The starting design, an 84-residue minibinder, lay with its first helix across a largely looped surface of its target, inosine-5'-monophosphate dehydrogenase from Gammaproteobacteria.

Target sequence: MKGKTLLVKDVMSKDAFFVHPETSITQCVLGLAQHKLSGAPVADNYGQLIGFVSEQDMLPALVQSVYYCDEPRRVGDVMQSEVLTVNPNEHVLQVAKLMLEAKPKVYPVIEDNRLIGIITRRQVTTALIHSQEKCVPV

Starting binder: GLTADQLEFKINHIANELLFASIDEAGDKEKSEKLKRLKEQVSEAKDDKKALKAALEKMIEEFGSEEKYRNLVELFKFVVEELQ

The two are predicted to dock like this:
Amino acid sequence: MKGKTLLVKDVMSKDAFFVHPETSITQCVLGLAQHKLSGAPVADNYGQLIGFVSEQDMLPALVQSVYYCDEPRRVGDVMQSEVLTVNPNEHVLQVAKLMLEAKPKVYPVIEDNRLIGIITRRQVTTALIHSQEKCVPV
Amino acid sequence: GLTADQLEFKINHIANELLFASIDEAGDKEKSEKLKRLKEQVSEAKDDKKALKAALEKMIEEFGSEEKYRNLVELFKFVVEELQ
């Protein structure tokens, strides 16, 4: 593969959906569905990443709510505080290699300790296919 | 003031809060659909600061008397100040 290096910042979603610890699970589930995402970064009011929440993280609380009339839960009650992230200047191929070994389908993109976007497995695979289509035999 | 990246984050924050307000208003279809349209208006105007400021000012006027939207209106006001 020759030519221009493909970076995370060239592929990522800059206006990414994100949530806060105070976001309700209902808001989060419906927001994820609207954005066709399996998970979202959790940020503070200053744009710093503080966690990540997935459909899997929320599922136990949702199942319990079907059987019991519990008080509403918030994203902060179920989110993961240890989050795999990528840098906007990383190569997309390196993110792809990370995805071979790691389970998350959505990665927050962090620069200077601030959430600036997300990159998804769909975006990575699409970008790699387009790179193959532009490969010209020499 | 805010950097361009911090301002873009706040604009996206507004769009997300309008979406969440529309979800919370599911029992009032007219209001819920209005909030969704306002979310789209903010998203479409983010590259046109004059249009965005005008839209947010109209929303402040419309929602400013309702206590349940107080936090949302304060976020609108914060961003309007940054667009001047």

None of the binders was made or assayed, and all structures and binding effects are predictions.

Along that helix, Phe9 rested on target Phe18, Ala43 and Gly47, Phe20 on target Phe17, Thr23 and Gln27, and Ile23 on target Gln27 and Leu30. Binder Lys10, His13, Asn16 and Asp24 supplied hydrogen bonds, and Lys46 in the second helix formed a salt bridge with target Asp15. Each step mutated the running best, which was replaced only when a variant outranked it.

The first step put arginine in place of His13, tyrosine in place of Asn16 and asparagine in place of Phe20, and the variant ranked lower. It could not be placed reliably on the target. The hydrogen bonds of His13 to target His20 and of Asn16 to the target's Phe18 backbone had been disturbed along with the aromatic packing of Phe20, so no single cause stood out.

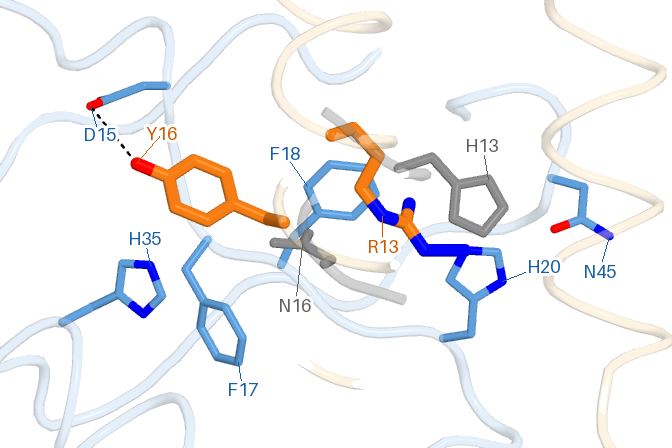
Arginine in place of His13 and tyrosine in place of Asn16 near target Phe18 and His20, with old side chains gray, new ones orange and target residues blue. Each close-up shows one of several predicted models, with close polar atoms joined by dashes; only those that persist from model to model count as bonds in the text.

In step 2, proline in place of Glu8, methionine in place of both His13 and Asp24, and glycine in place of Lys46 were predicted to be deleterious. The binding mode became uncertain. The new side chains could not reproduce the polar links to target His20, Gln27 and Asp15, and proline may also have distorted the first helix.

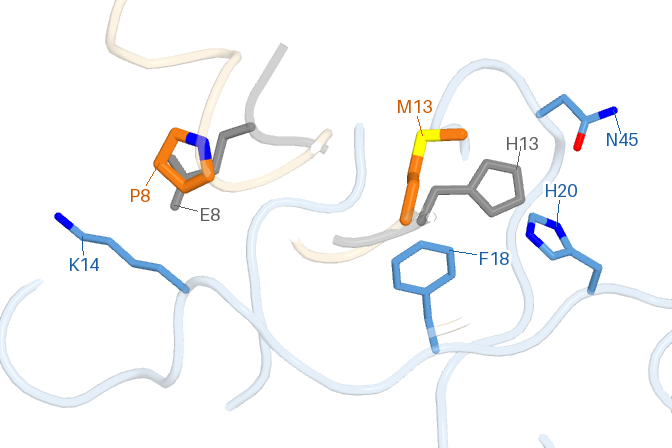
Methionine in place of His13 and proline in place of Glu8, overlaid on the earlier pose near target Phe18 and His20.

Step 3 combined arginine in place of His13, glutamate in place of Leu19 and asparagine in place of Phe20; predicted affinity was lower. Again no dependable pose emerged. Leu19 had only grazed the target, which made the changes at the better-engaged positions 13 and 20 likelier causes.

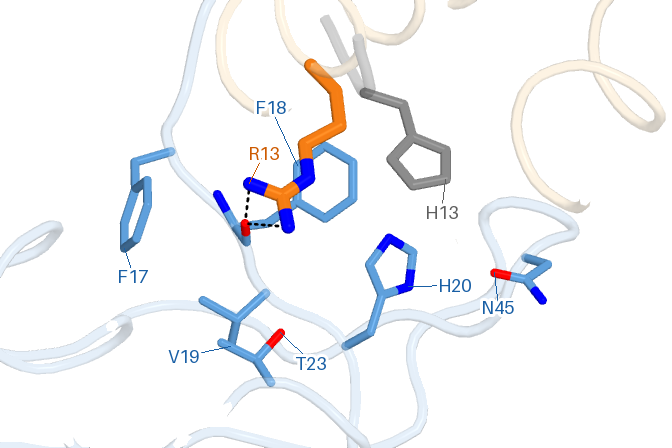
Arginine in place of His13 near target Phe18, His20 and Asn45.

With arginine in place of both Glu8 and His13, tyrosine in place of Asn16 and histidine in place of Ser43, step 4 ranked higher and became the running best. Arg8 formed a salt bridge with target Asp15, which Glu8 had not engaged, and binder Asn12 gained a hydrogen bond to the same residue. Arg13 lay against target Phe18 and His20 and hydrogen-bonded to target Asn45. Tyr16 covered target Ala16, Phe17 and Phe18 while bonding to the Asp15 backbone; His43 made no lasting contact. Complementary charge and broader packing probably helped, though the credit could not be divided.

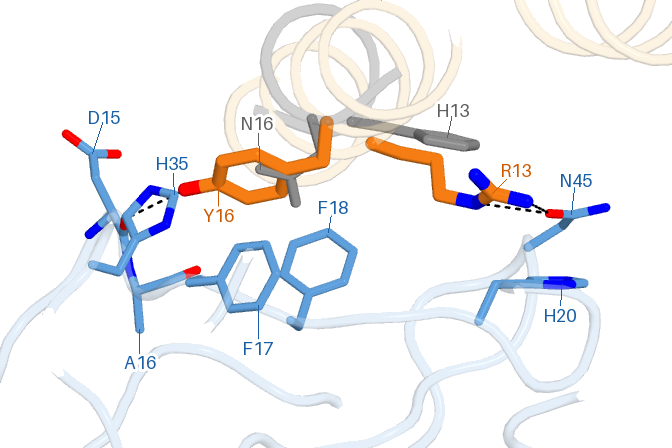
Tyrosine in place of Asn16 and arginine in place of His13 near target Asp15, Phe17, Phe18 and Asn45.

Asparagine in place of Phe20, alone in step 5, was predicted to be strongly harmful. The model no longer settled on a pose. A small polar amide presumably could not replace the ring's coverage of target Phe17, Thr23 and Gln27, and this mutation may also have accounted for steps 1 and 3.

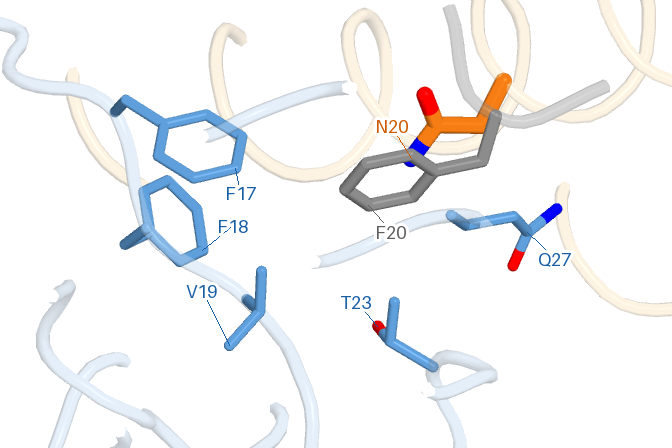
Asparagine in place of Phe20 near target Phe17, Thr23 and Gln27.

Step 6 introduced histidine in place of Arg8, lysine in place of Phe9, arginine in place of Asn12 and valine in place of Arg13, and ranked far lower. Placement was unreliable. The mutations had altered partners of target Asp15, Phe18 and Asn45 together, and put a charge where a ring had packed.

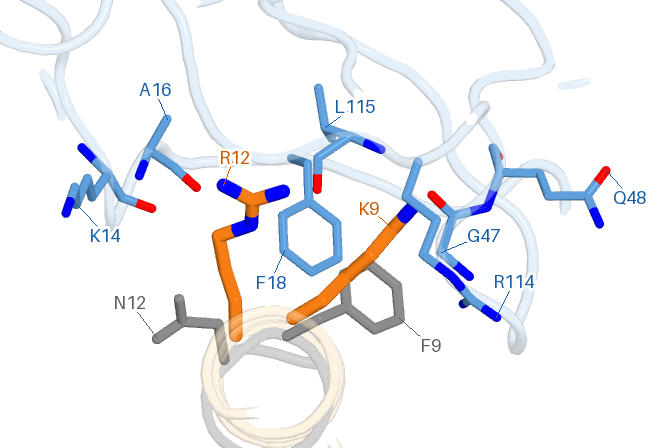
Lysine in place of Phe9 and arginine in place of Asn12, overlaid on the earlier pose near target Phe18 and Gly47.

For leucine in place of Asn12, in step 7, predicted affinity was much lower. Asn12 had touched target Phe18 and hydrogen-bonded to target Asp15. Leucine cannot make that bond, which may have mattered in this sequence, but no trustworthy pose was available to show it.

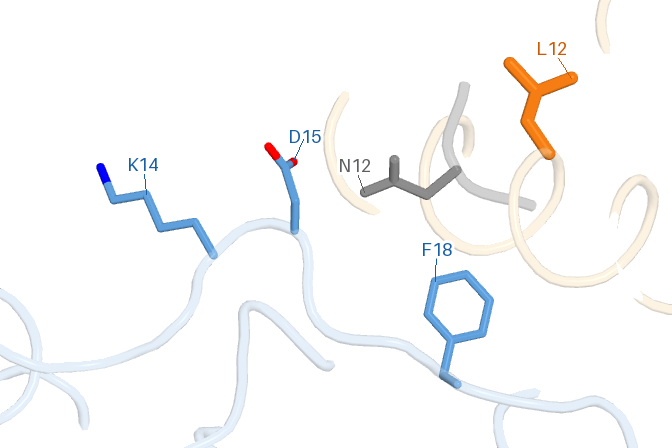
Leucine in place of Asn12, overlaid on the earlier pose near target Asp15 and Phe18.

In step 8, glutamate in place of Leu19, alanine in place of Glu25 and methionine in place of Lys31 were predicted to be beneficial, and all were carried forward. Leu19 had leaned on target Gln34, whereas Glu19 hydrogen-bonded to target His35, a suitable partner for a carboxylate. Binder Phe9 and Asp24 added packing on target Asn45 and Gln27, respectively. Positions 25 and 31 had no persistent target contact, though indirect effects remained possible.

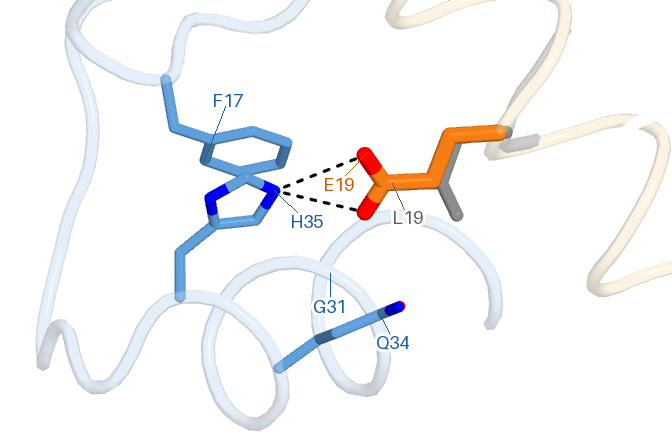
Glutamate in place of Leu19 near target Gln34 and His35.

Step 9, with glutamate in place of Asp5, glutamine in place of Arg13, methionine in place of Glu19 and histidine in place of Asp24, was predicted to be highly deleterious. No clear binding mode remained. Side chains that had bonded to target Asn45, His35 and Gln27 were all replaced, while position 5, previously near target Glu111, kept its like charge.

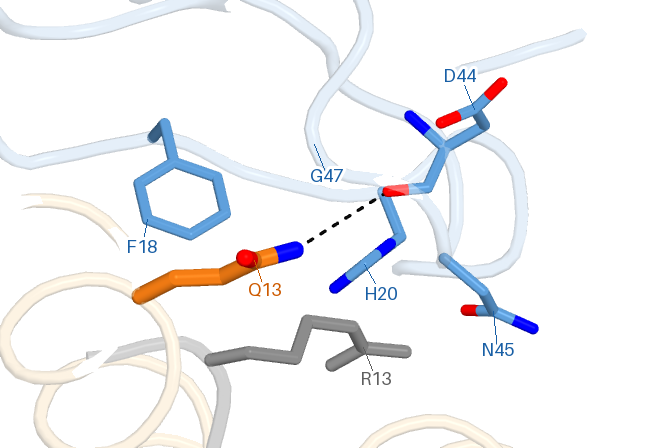
Glutamine in place of Arg13 near target Phe18, His20 and Asn45.

Step 10 returned to leucine in place of Asn12, which ranked higher and was kept. Leu12 exchanged the hydrogen bond for packing against target Asp15 and Phe18, and binder Phe9 reached target Tyr46. The result differed from step 7 only through the three mutations of step 8. These may have steadied the interface enough for nonpolar packing to pay off, although the contacts did not establish why.

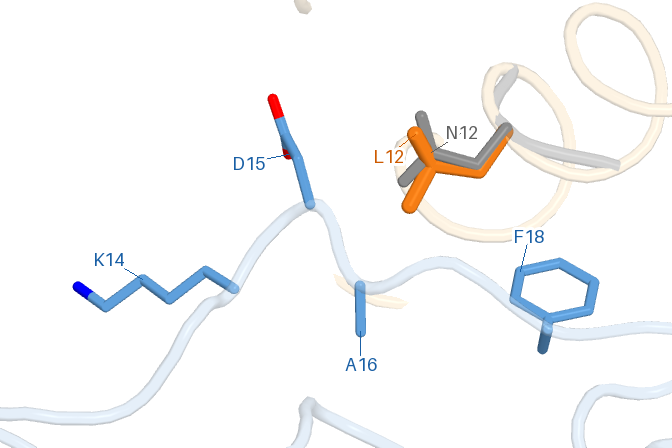
Leucine in place of Asn12 near target Asp15 and Phe18.

Glutamine in place of Arg13, histidine in place of Tyr16 and isoleucine in place of His43 gave a much lower predicted affinity in step 11. Gln13 still touched target Phe18 but lost target His20, and bonded to the target's Asp44 backbone instead of Asn45. His16 retained target Phe17 and Phe18 but lost Ala16 and the Asp15 backbone bond. Position 43 remained out of steady contact. Binder Lys10 gained a bond to the backbone of target Asn45 as Phe9 lost touch with that residue. The shorter side chains at 13 and 16 probably fitted the loops less well.

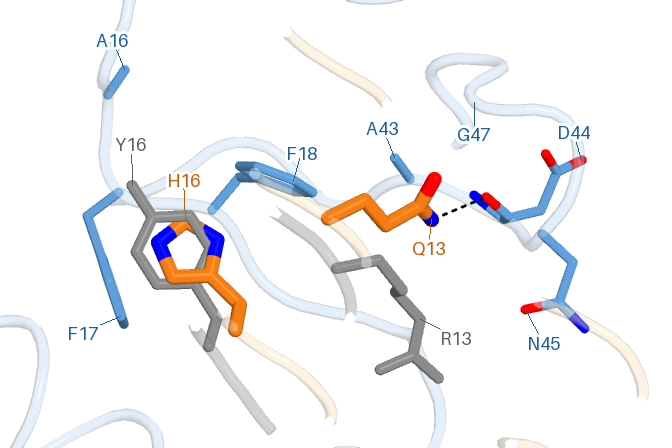
Histidine in place of Tyr16 and glutamine in place of Arg13 near target Phe17, Phe18, Asp44 and Asn45.

Step 12 placed tryptophan in place of Gln6, serine in place of Phe9 and threonine in place of Arg13, and ranked far lower. The pose was poorly defined. Gln6 had merely brushed target Arg114, but Phe9 and Arg13 had both bridged target Phe18 and the loop around Asn45, a span likely beyond serine and threonine.

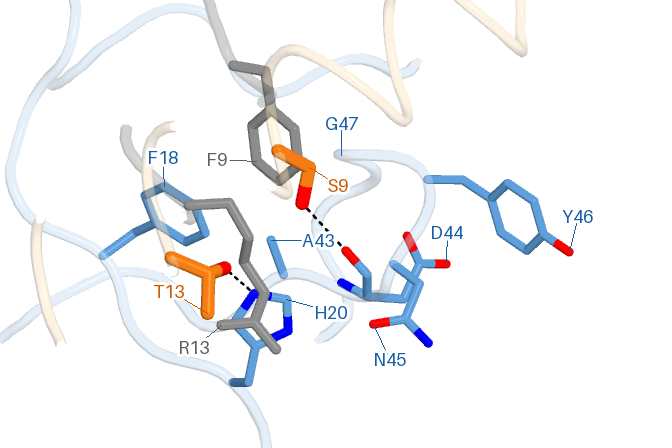
Serine in place of Phe9 and threonine in place of Arg13 near target Phe18, Asn45 and Tyr46.

Aspartate in place of Glu19, glycine in place of Phe20 and asparagine in place of Leu75, in step 13, were predicted to be very harmful. The variant found no reliable position. Loss of the Phe20 ring was a plausible cause, given step 5, though aspartate may also have fallen short of target His35. Leu75, in the fourth helix, had only skimmed target Asn45.

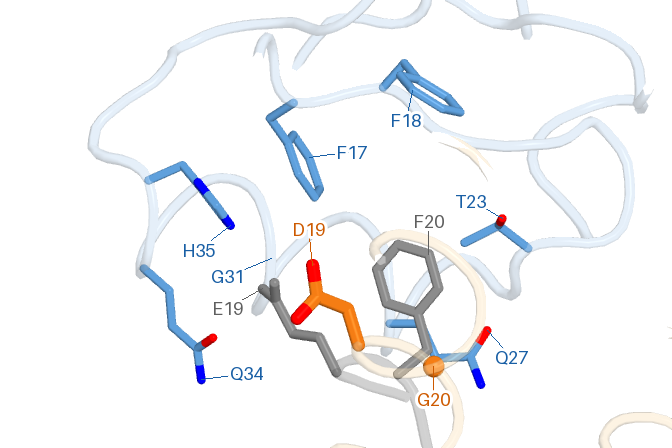
Glycine in place of Phe20 and aspartate in place of Glu19, overlaid on the earlier pose near target Phe17 and His35.

With serine in place of Leu12, step 14 ranked far lower. Its placement was also uncertain. Serine was probably too short to engage target Asp15 and Phe18, as both asparagine and leucine had done.

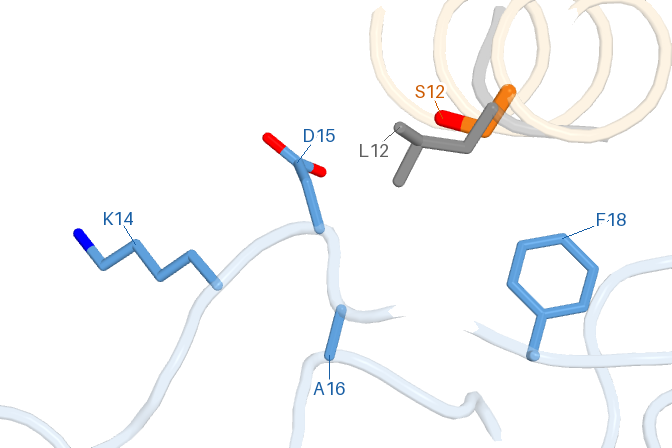
Serine in place of Leu12 near target Asp15 and Phe18.

In step 15, valine in place of Ile23 was predicted to be strongly deleterious. Ile23 had packed against target Leu30, which valine scarcely reached, and binder Asp24 lost its packing on target Gln27. Removing one carbon apparently loosened this end of the interface.

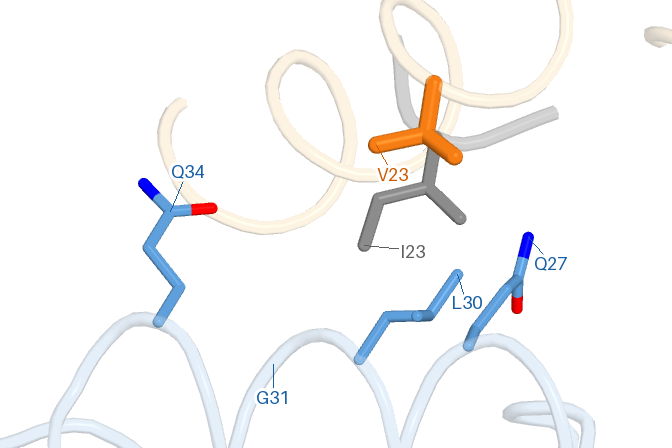
Valine in place of Ile23 near target Gln27 and Leu30.

Alanine in place of Lys39, in step 16, was predicted to be helpful and was retained. Neither side chain contacted the target steadily. Binder Lys10 gained a bond to the target's Asn45 backbone and Lys46 packed against target Asp15, while Arg13 lost target His20 and binder Phe78 lost target Asn45 and Tyr46. These mixed changes did not explain the gain.

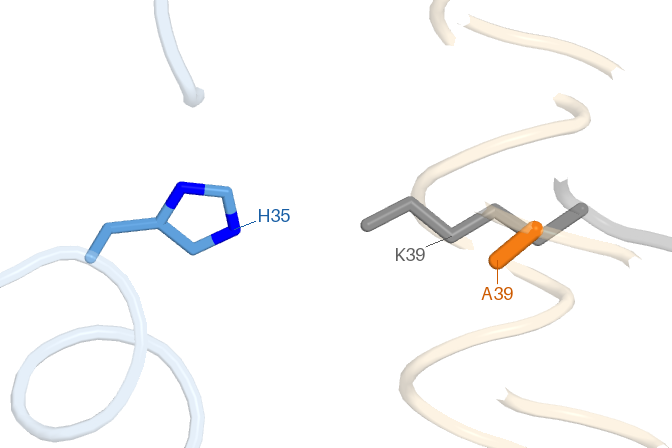
Alanine in place of Lys39, with target His35.

This design was the overall best and ranked far higher than the start, with a confidently predicted interface. It carried the mutations of steps 4, 8, 10 and 16.

Final binder: GLTADQLRFKILRIAYELEFASIDAAGDKEMSEKLKRLAEQVHEAKDDKKALKAALEKMIEEFGSEEKYRNLVELFKFVVEELQ

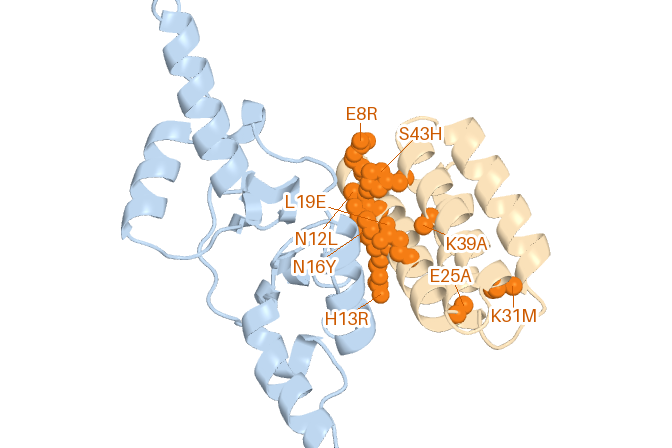
The final complex, with the target pale blue, the binder pale orange and side chains differing from the start as orange spheres.

The predictions favored a helix that covers target Phe17 and Phe18 with large side chains. Single mutations gave the clearest support to the ring of binder Phe20, the reach of Ile23 toward target Leu30 and, once the step 8 mutations were present, leucine at position 12. Evidence for aromatic Phe9 and Tyr16, and for the long Arg13 reaching target Asn45, came from combined mutations. Around this core, the favored design paired binder Arg8 and Lys46 with target Asp15, Asp5 with target Arg114, Glu19 with target His35 and Asp24 with target Gln27, while binder His43 bonded to the Asp15 backbone. The predictions argued against shrinking the packing residues, especially to small polar ones, and against replacing several polar partners at once.